User: The target is ClpS, the ATP-dependent Clp protease adaptor from Bacteroidota, and the binder is a nanobody. How does the starting design sit?

Target: MTNQKSFPNQHESDITKDSESRNLILHNDDVNTFDHVISSLIAECNHESHQAEQCALIAHTKGKCDIMDGTYAELNPVRISLLNKGLNVTID

Starting design: QVQLQESGGGLVQPGGSLRLSCAASGSVTGFSANGWYRQPPGKQREWVATIFRYGSKFYADSVKGRFAISRDNAKNTVYLQMNDLKPEDTAVYYCNAEVGHEESWGQGTQVTVSS

Predicted complex (target, then binder):
């Protein structure tokens, strides 16, 4: 289970959309290596190495994995950073 | 290209043990992950265990505490020690490896747990 919170806070003025807890979801793909996925999760989601390994493995074996939870404002910058690294990520 | 060959399967009684081996040949440097999967009769292939480049090990809930994955880099061989075997462990066992951007699979070894 990978319900870790690691995020920079945004301004309080975003509270109405920010009050809903969402999940950042990593999806399996055939392109990225385990090493790349693991290093990306450590760098962008602040995962410890064991957590990043577990998430990468779950995505690979089960198709997807929750990698971070938070508000949309907390998750979207992380989603964009991971997309820029070539990972397939969505906010639930 | 890496080629993988499983061995060590067979017929064993419940409660018994087997050790599976997965020998790698060809260019066998830089594994990011080595894994074991199994396909029970009439079911989909399912993940069993993985060992990552730096030694972290992960197991499916159904085998935790009974199975142990290990790797001998000098022999380019990955092992699955299977203890306290149960009839539901009956399956064809496959090893795989990720090297660079390529995932390689063995051809499988049959494990049958029956009285």
């Amino acid at each position: 289970m990978t319900n870790q919170k690691s995020f920079p806070n945004q301004h309080e003025s975003d509270i109405t959309k920010d009050s809903e807890s969402r999940n950042l979801i990593l999806h399996n793909d055939d392109v990225n290596t385990f090493d790349h996925v693991i290093s990306s999760l450590i760098a962008e989601c602040n995962h410890e190495s064991h957590q990043a390994e577990q998430c990468a493995l779950i995505a690979h074996t089960k198709g997807k994995c929750d990698i971070m939870d938070g508000t949309y404002a907390e998750l979207n910058p992380v989603r964009i950073s991971l997309l820029n690294k070539g990972l397939n990520v969505t906010i639930d | 290209q890496v080629q993988l060959q499983e061995s060590g399967g067979g017929l064993v009684q419940p409660g018994g043990s087997l050790r599976l081996s997965c020998a790698a040949s060809g260019s066998v440097t830089g594994f990011s992950a080595n894994g074991w999967y199994r396909q029970p009769p009439g079911k989909q292939r399912e993940w069993v265990a993985t060992i990552f480049r730096y030694g972290s090990k992960f197991y499916a809930d159904s085998v935790k505490g009974r199975f142990a994955i290990s790797r001998d880099n000098a022999k380019n061989t990955v092992y699955l020690q299977m203890n306290d075997l149960k009839p539901e462990d009956t399956a064809v066992y496959y090893c795989n490896a990720e090297v660079g951007h390529e995932e390689s699979w063995g051809q499988g070894t049959q494990v049958t747990v029956s009285s």

Reply: It lies against a mostly helical surface. Numbering each chain sequentially, CDR2's Phe52 rests on target Phe34, Ile38, Glu53 and Leu57, and its Arg53 forms a salt bridge with target Asp35. Framework Trp47 covers target Leu57 and Thr61, while CDR3's Glu98 hydrogen-bonds to the backbone of target Phe34. All structures and outcomes here are computed, with no experimental confirmation.

User: What do S56A and F58R in CDR2 do?

Reply: They bring a large predicted loss. Binder Ser56 hydrogen-bonds to target Glu53, and binder Phe58 lies across target His50, Glu53, Gln54 and Leu57. With the hydroxyl and ring both gone, no reliable pose emerges, and neither substitution can be blamed alone.

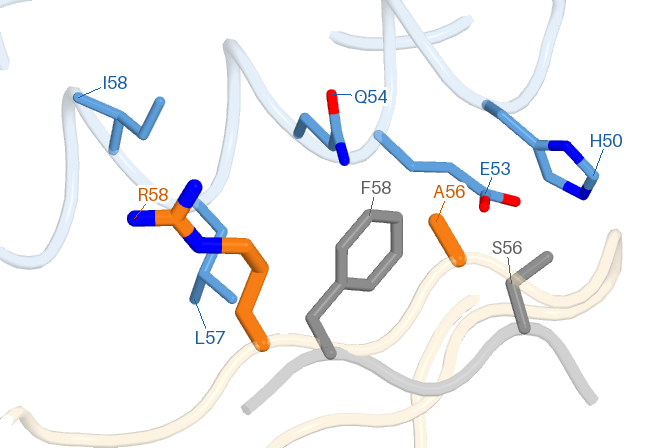
F58R and S56A beside target His50, Glu53, Gln54 and Leu57, with old side chains gray, new ones orange and target residues blue. Throughout, dashed lines are the polar contacts of just the one model drawn; only those that persist from model to model count as bonds in the text.

User: What about T50D in CDR2 with G100R in CDR3?

Reply: Predicted affinity falls sharply. Binder Thr50 sits against target Leu57, and binder Gly100 grazes target Thr33. The variant cannot be placed confidently, perhaps because a carboxylate suits leucine poorly or because arginine crowds the loop.

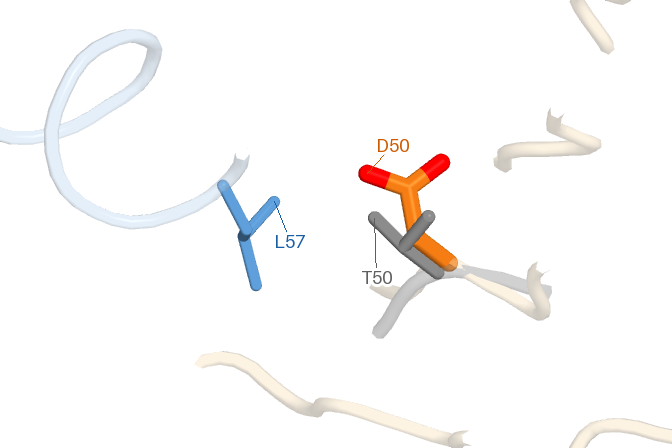
T50D beside target Leu57.

User: And S32G in CDR1?

Reply: The predicted effect is positive, making this the running best. Binder Ser32 brushes target Phe34 and Asp35, whereas glycine brushes only Asp35. These faint contacts do not explain the gain, though glycine may let the loop settle more easily.

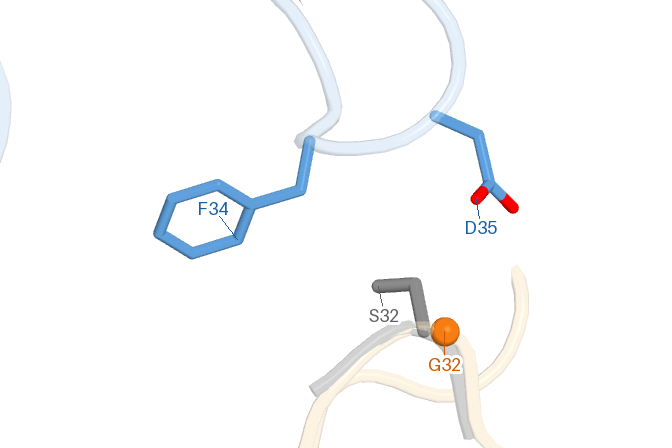
S32G near target Phe34 and Asp35.

User: How does V99K in CDR3 fare?

Reply: It is far inferior by the score. Binder Val99 has no lasting contact, and lysine only skims target Asp35. The pose moves: binder Tyr54 gains contacts with target Ile42, Ser49 and Glu53, while binder Phe58 leaves target His50. The valine may matter indirectly, by supporting the loop.

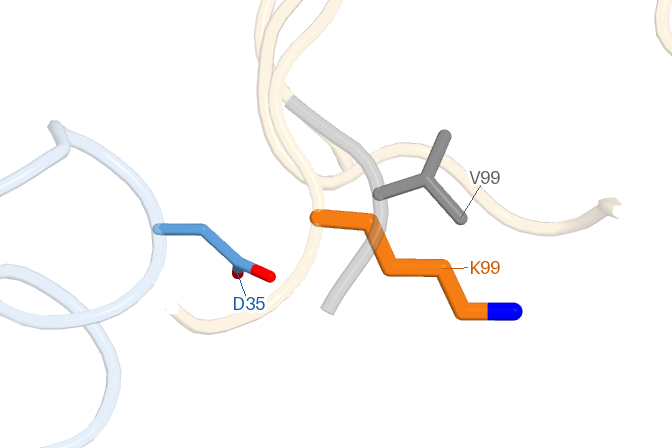
V99K near target Asp35, with the old binder laid onto the new pose.

User: What comes of F58G in CDR2 with E102R in CDR3?

Reply: The trial gives a large predicted gain, and both substitutions carry forward. Binder Phe58's broad packing shrinks to a light touch on target Leu57. Binder Arg102 grazes target Thr33, where glutamate had no stable contact.

The nanobody also repositions. Its Trp47 reaches target His60, its Thr50 meets target Phe34, and its Arg53 backbone bonds to target Glu53, while its Ala33 leaves target Phe34. Removing the ring may permit a better fit, but neither substitution is tested alone.

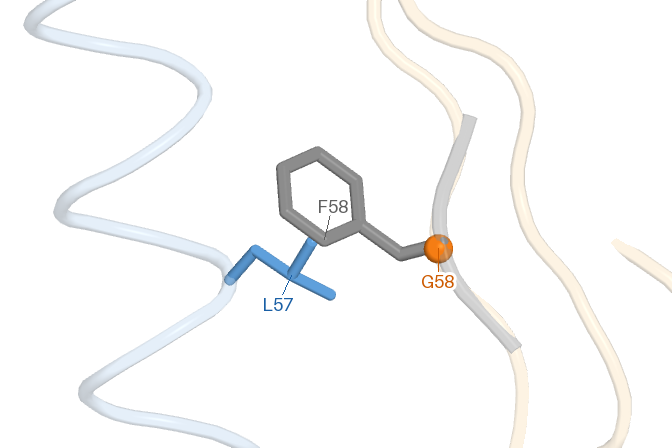
F58G near target Leu57, with the old binder laid onto the new pose.

User: What about Y54F in CDR2 with E98S in CDR3?

Reply: The predicted effect is strongly negative. At binder position 54, phenylalanine adds packing on target Ile42 but loses the backbone hydrogen bond to target His50. Binder Glu98 bonds to the backbone of target Phe34 and Asp35, whereas serine only rests on target Thr33. It is probably too short to bond there, though both changes may contribute.

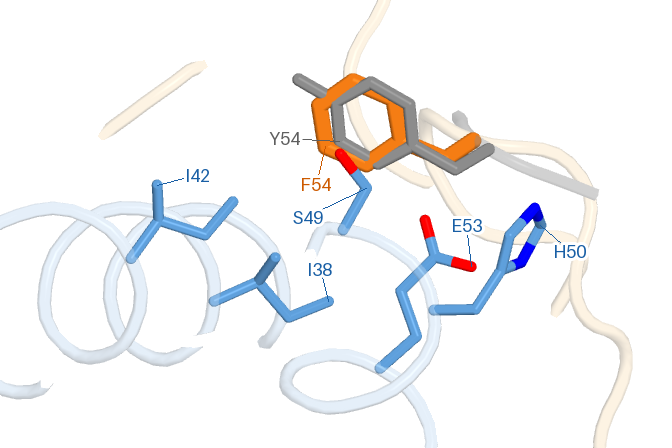
Y54F among target Ile42, Ser49, His50 and Glu53.

User: And H101G in CDR3?

Reply: Predicted affinity falls. Binder His101 leans on target His36, while glycine merely brushes target Thr33. Losing the ring's packing plausibly costs more than binder Phe52 gains by reaching target Leu57.

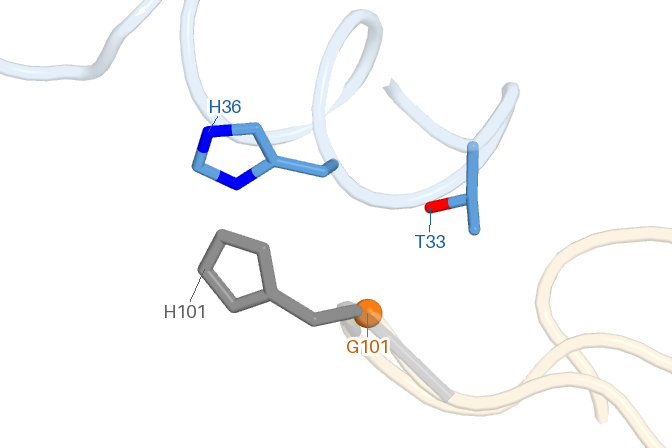
H101G near target Thr33 and His36.

User: How do Y54A and S56V in CDR2 compare?

Reply: The pair is superior by the score and joins the running best. Binder Ala54 keeps the backbone hydrogen bonds to target His50 and Glu53, so these need no aromatic ring. Binder Val56 gives up serine's side-chain hydrogen bonds but keeps its backbone bond and nestles against target His50, Glu53 and Gln54. Compact nonpolar groups may suit this helix face, although their separate effects are unknown. The gain comes despite binder Arg53 losing its salt bridge to target Asp35.

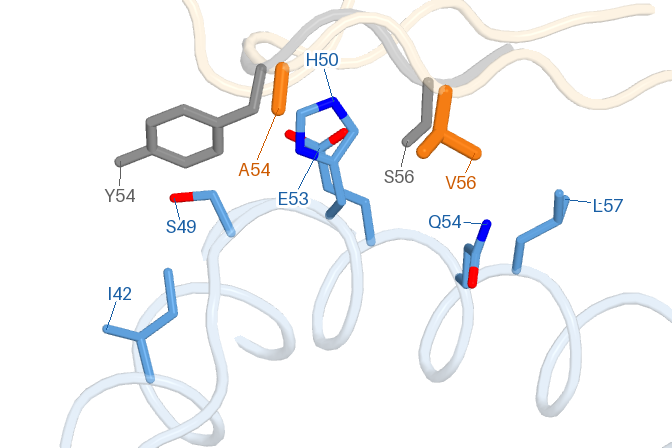
Y54A and S56V against target Ser49, His50, Glu53 and Gln54.

User: What does G100N in CDR3 do?

Reply: It causes a large predicted loss. Binder Gly100 hydrogen-bonds through its backbone to target Thr33 and Asp35. Asparagine holds no lasting contact, and binder His101 loses its bond to target His36. The loop probably needs glycine's small size or backbone freedom to approach so closely.

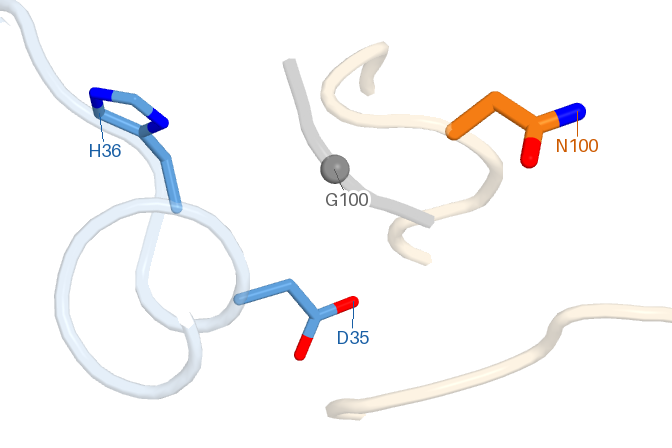
G100N near target Asp35 and His36.

User: And F52D with A54S, both in CDR2?

Reply: Predicted affinity drops steeply. Binder Phe52 covers target Phe34, Ile38 and Glu53, and binder Ala54 meets target Ser49 and His50, but the variant has no dependable pose. Charge on a largely hydrophobic patch is a likely cause, though serine may contribute.

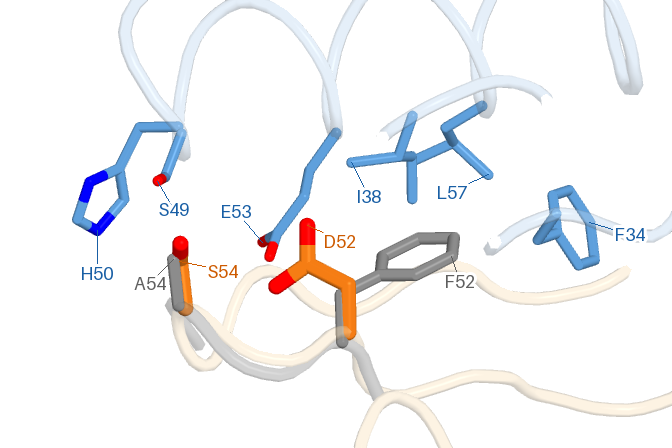
F52D and A54S laid onto the earlier pose, near target Phe34, Ile38, Ser49 and His50.

User: What about E98I and H101T in CDR3?

Reply: Together they are far inferior by the score. Binder Ile98 lies against target Thr33, Phe34 and Asp35, and binder Thr101 against target His36, but the hydrogen bonds from both positions vanish. Packing alone seems a poor replacement.

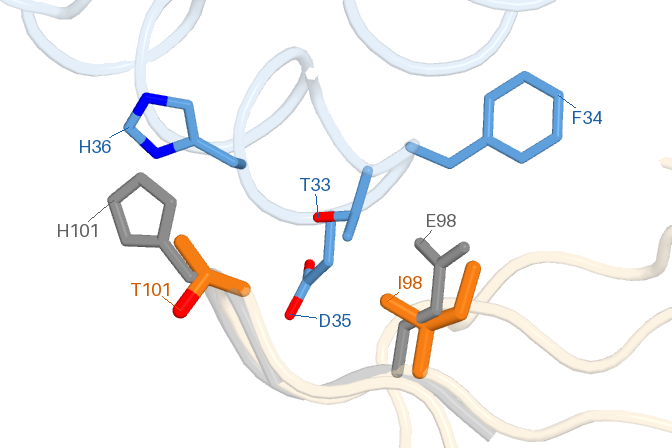
E98I and H101T beside target Thr33, Phe34, Asp35 and His36.

User: And E98I alone?

Reply: The predicted loss is again large. Isoleucine touches only target Thr33 and has no carboxylate to accept hydrogen bonds from the target backbone. Binder His101 also loses its bond to target His36, and binder Glu103 leaves target Thr33, suggesting that the glutamate at 98 anchors the surrounding loop.

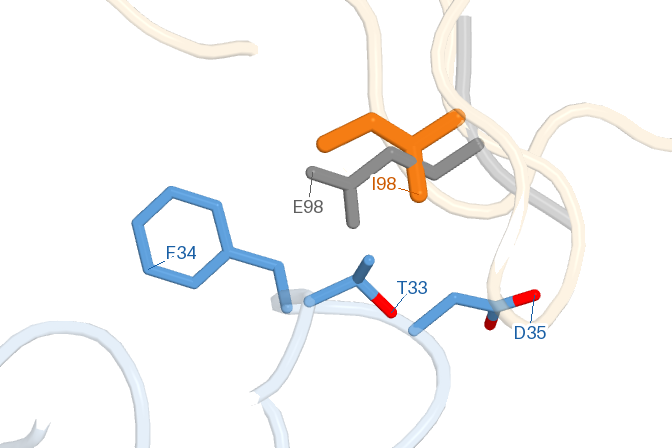
E98I beside target Thr33, Phe34 and Asp35.

User: How do G32L in CDR1 and F52K in CDR2 fare?

Reply: Their predicted effect is heavily negative, with no trustworthy pose. Leucine adds bulk where binder Gly32 skims target Asp35, and lysine replaces the ring on target Phe34 and Ile38 with a flexible, charged chain. Either could disrupt the fit.

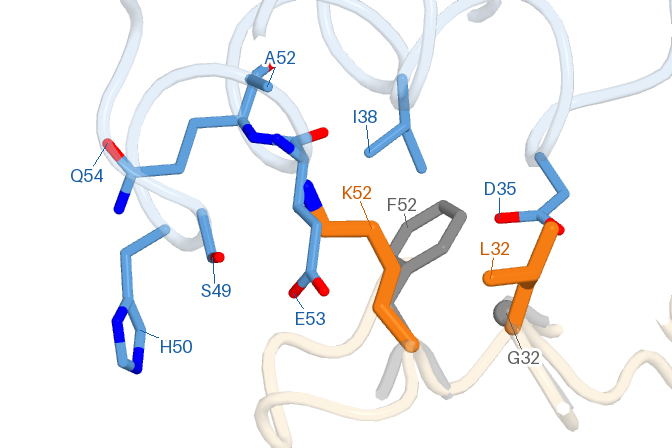
F52K and G32L laid onto the earlier pose, near target Asp35, Ile38 and Glu53.

User: What comes of F52L and V56L in CDR2?

Reply: Predicted affinity falls a long way. Binder Leu52 keeps the ring's partners and adds target Leu57, while binder Leu56 trades target His50 for Leu57. Binder Arg53 regains its salt bridge, but binder Trp47 leaves target Leu57, and binder Ala54 loses its packing on target Ser49 and its bond to His50. Shape appears to matter beyond hydrophobicity.

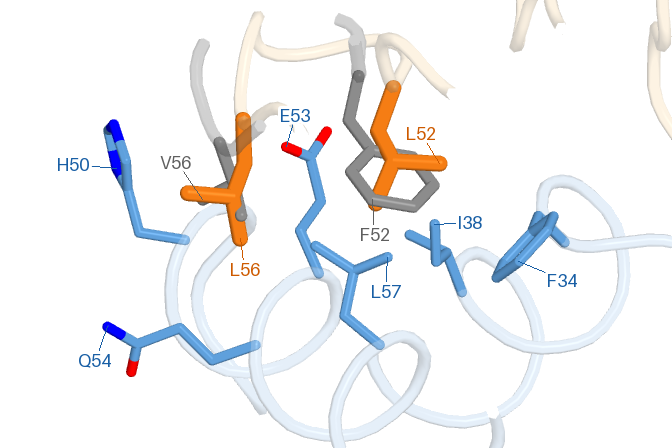
F52L and V56L among target Phe34, Ile38, His50, Glu53 and Leu57.

User: And V99I with H101G in CDR3?

Reply: This trial is inferior by the score. Binder Val99 grazes target Asp35 and binder His101 bonds to target His36, but neither replacement holds a contact. Binder Gly100's backbone bonds also disappear, and new contacts from binder Ala33 and Phe52 apparently fail to compensate.

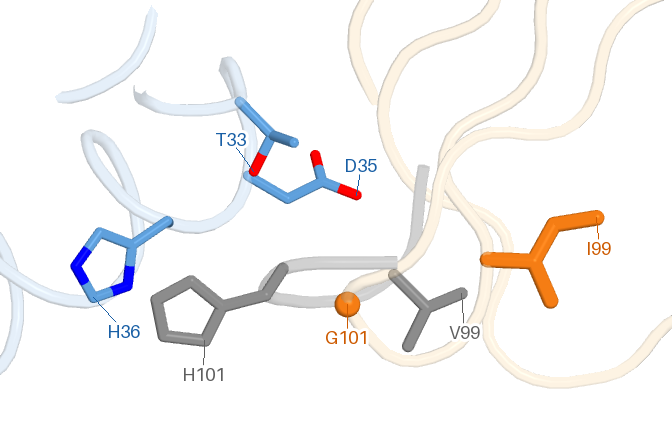
H101G and V99I near target Thr33, Asp35 and His36.

User: What does F52E in CDR2 do?

Reply: It produces a large predicted loss and leaves the pose uncertain. Here a charge at binder position 52 is enough by itself. Glutamate probably cannot replace the ring's packing on target Phe34 and Ile38, and it may repel target Glu53.

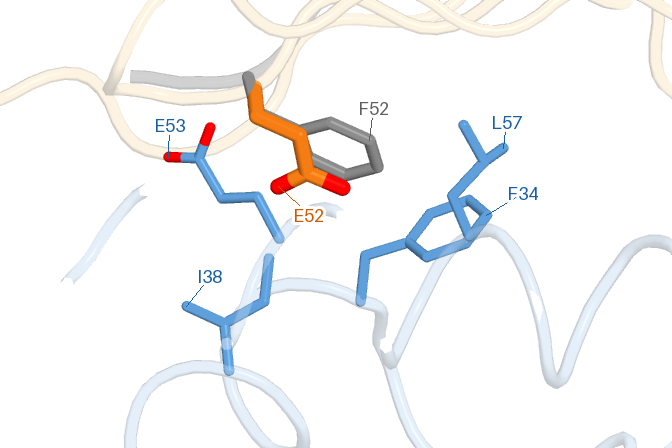
F52E laid onto the earlier pose, near target Phe34, Ile38, Glu53 and Leu57.

User: What about G55N and V56R in CDR2?

Reply: The predicted effect is strongly negative. Binder Asn55 loses glycine's light touch on target Glu53. Binder Arg56 gains a salt bridge to that glutamate and a hydrogen bond to target Ser49, but lacks valine's backbone bond. Binder Ala54 also loses its packing on target Ser49 and its bond to His50. The new polar contacts seem not to repay the disturbed fit.

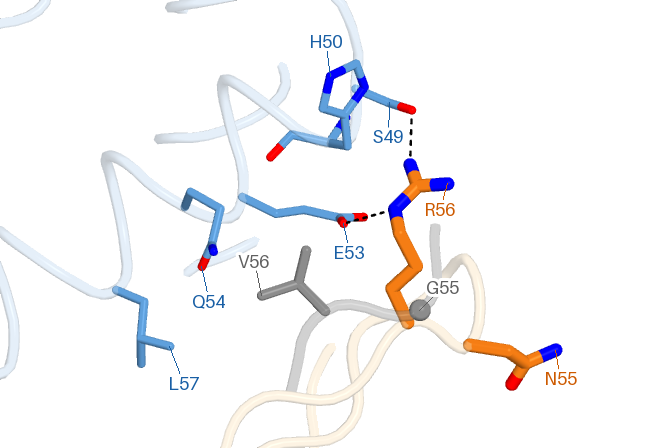
V56R and G55N beside target Ser49, His50, Glu53 and Gln54.

User: And E98D in CDR3?

Reply: Predicted affinity falls. Aspartate keeps the bond to target Asp35's backbone but loses target Phe34, and binder His101 no longer bonds to target His36. The shorter carboxylate seems to do part of glutamate's job, which fits a milder loss than with isoleucine.

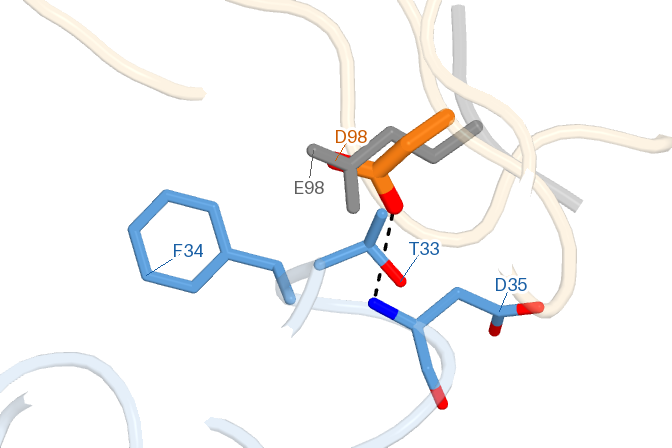
E98D beside target Thr33, Phe34 and Asp35.

User: Which design is best overall?

Reply: The one carrying S32G, Y54A, S56V, F58G and E102R. It is far superior to the start by the score, with a confidently predicted interface.

Its sequence: QVQLQESGGGLVQPGGSLRLSCAASGSVTGFGANGWYRQPPGKQREWVATIFRAGVKGYADSVKGRFAISRDNAKNTVYLQMNDLKPEDTAVYYCNAEVGHRESWGQGTQVTVSS

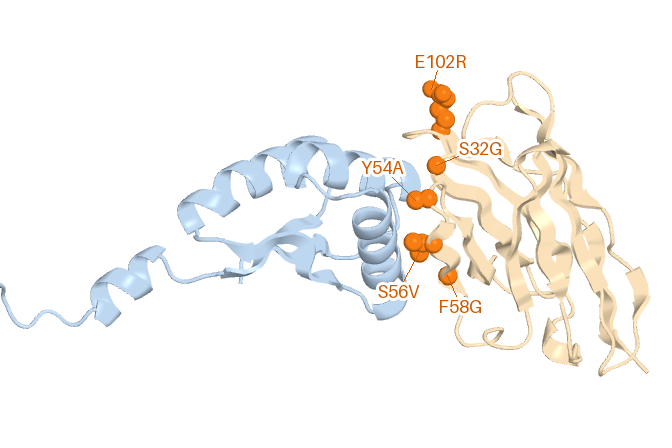
The final complex, with the target pale blue, the binder pale orange and side chains that differ from the start as orange spheres.

User: What does this target want from a binder?

Reply: The predictions favor an aromatic Phe52 on target Phe34 and Ile38, supported by binder Thr50, with binder Trp47 over target Leu57, His60 and Thr61. Compact binder residues, Ala54 and Val56, suit the helix around target His50 and Glu53, where CDR2 bonds through its backbone. In CDR3, they favor Glu98's long carboxylate reaching the backbone of target Phe34 and Asp35, glycine at 100 beside target Thr33 and Asp35, and histidine at 101 against target His36. Binder Gly32 is also favored, as are Gly58 and Arg102 as a pair.

They disfavor charge at binder position 52, a shorter or nonpolar side chain at 98, lysine at 99, added bulk at 100 and removal of the ring at 101. Longer side chains at 56 also look unfavorable, though that evidence comes only from paired substitutions.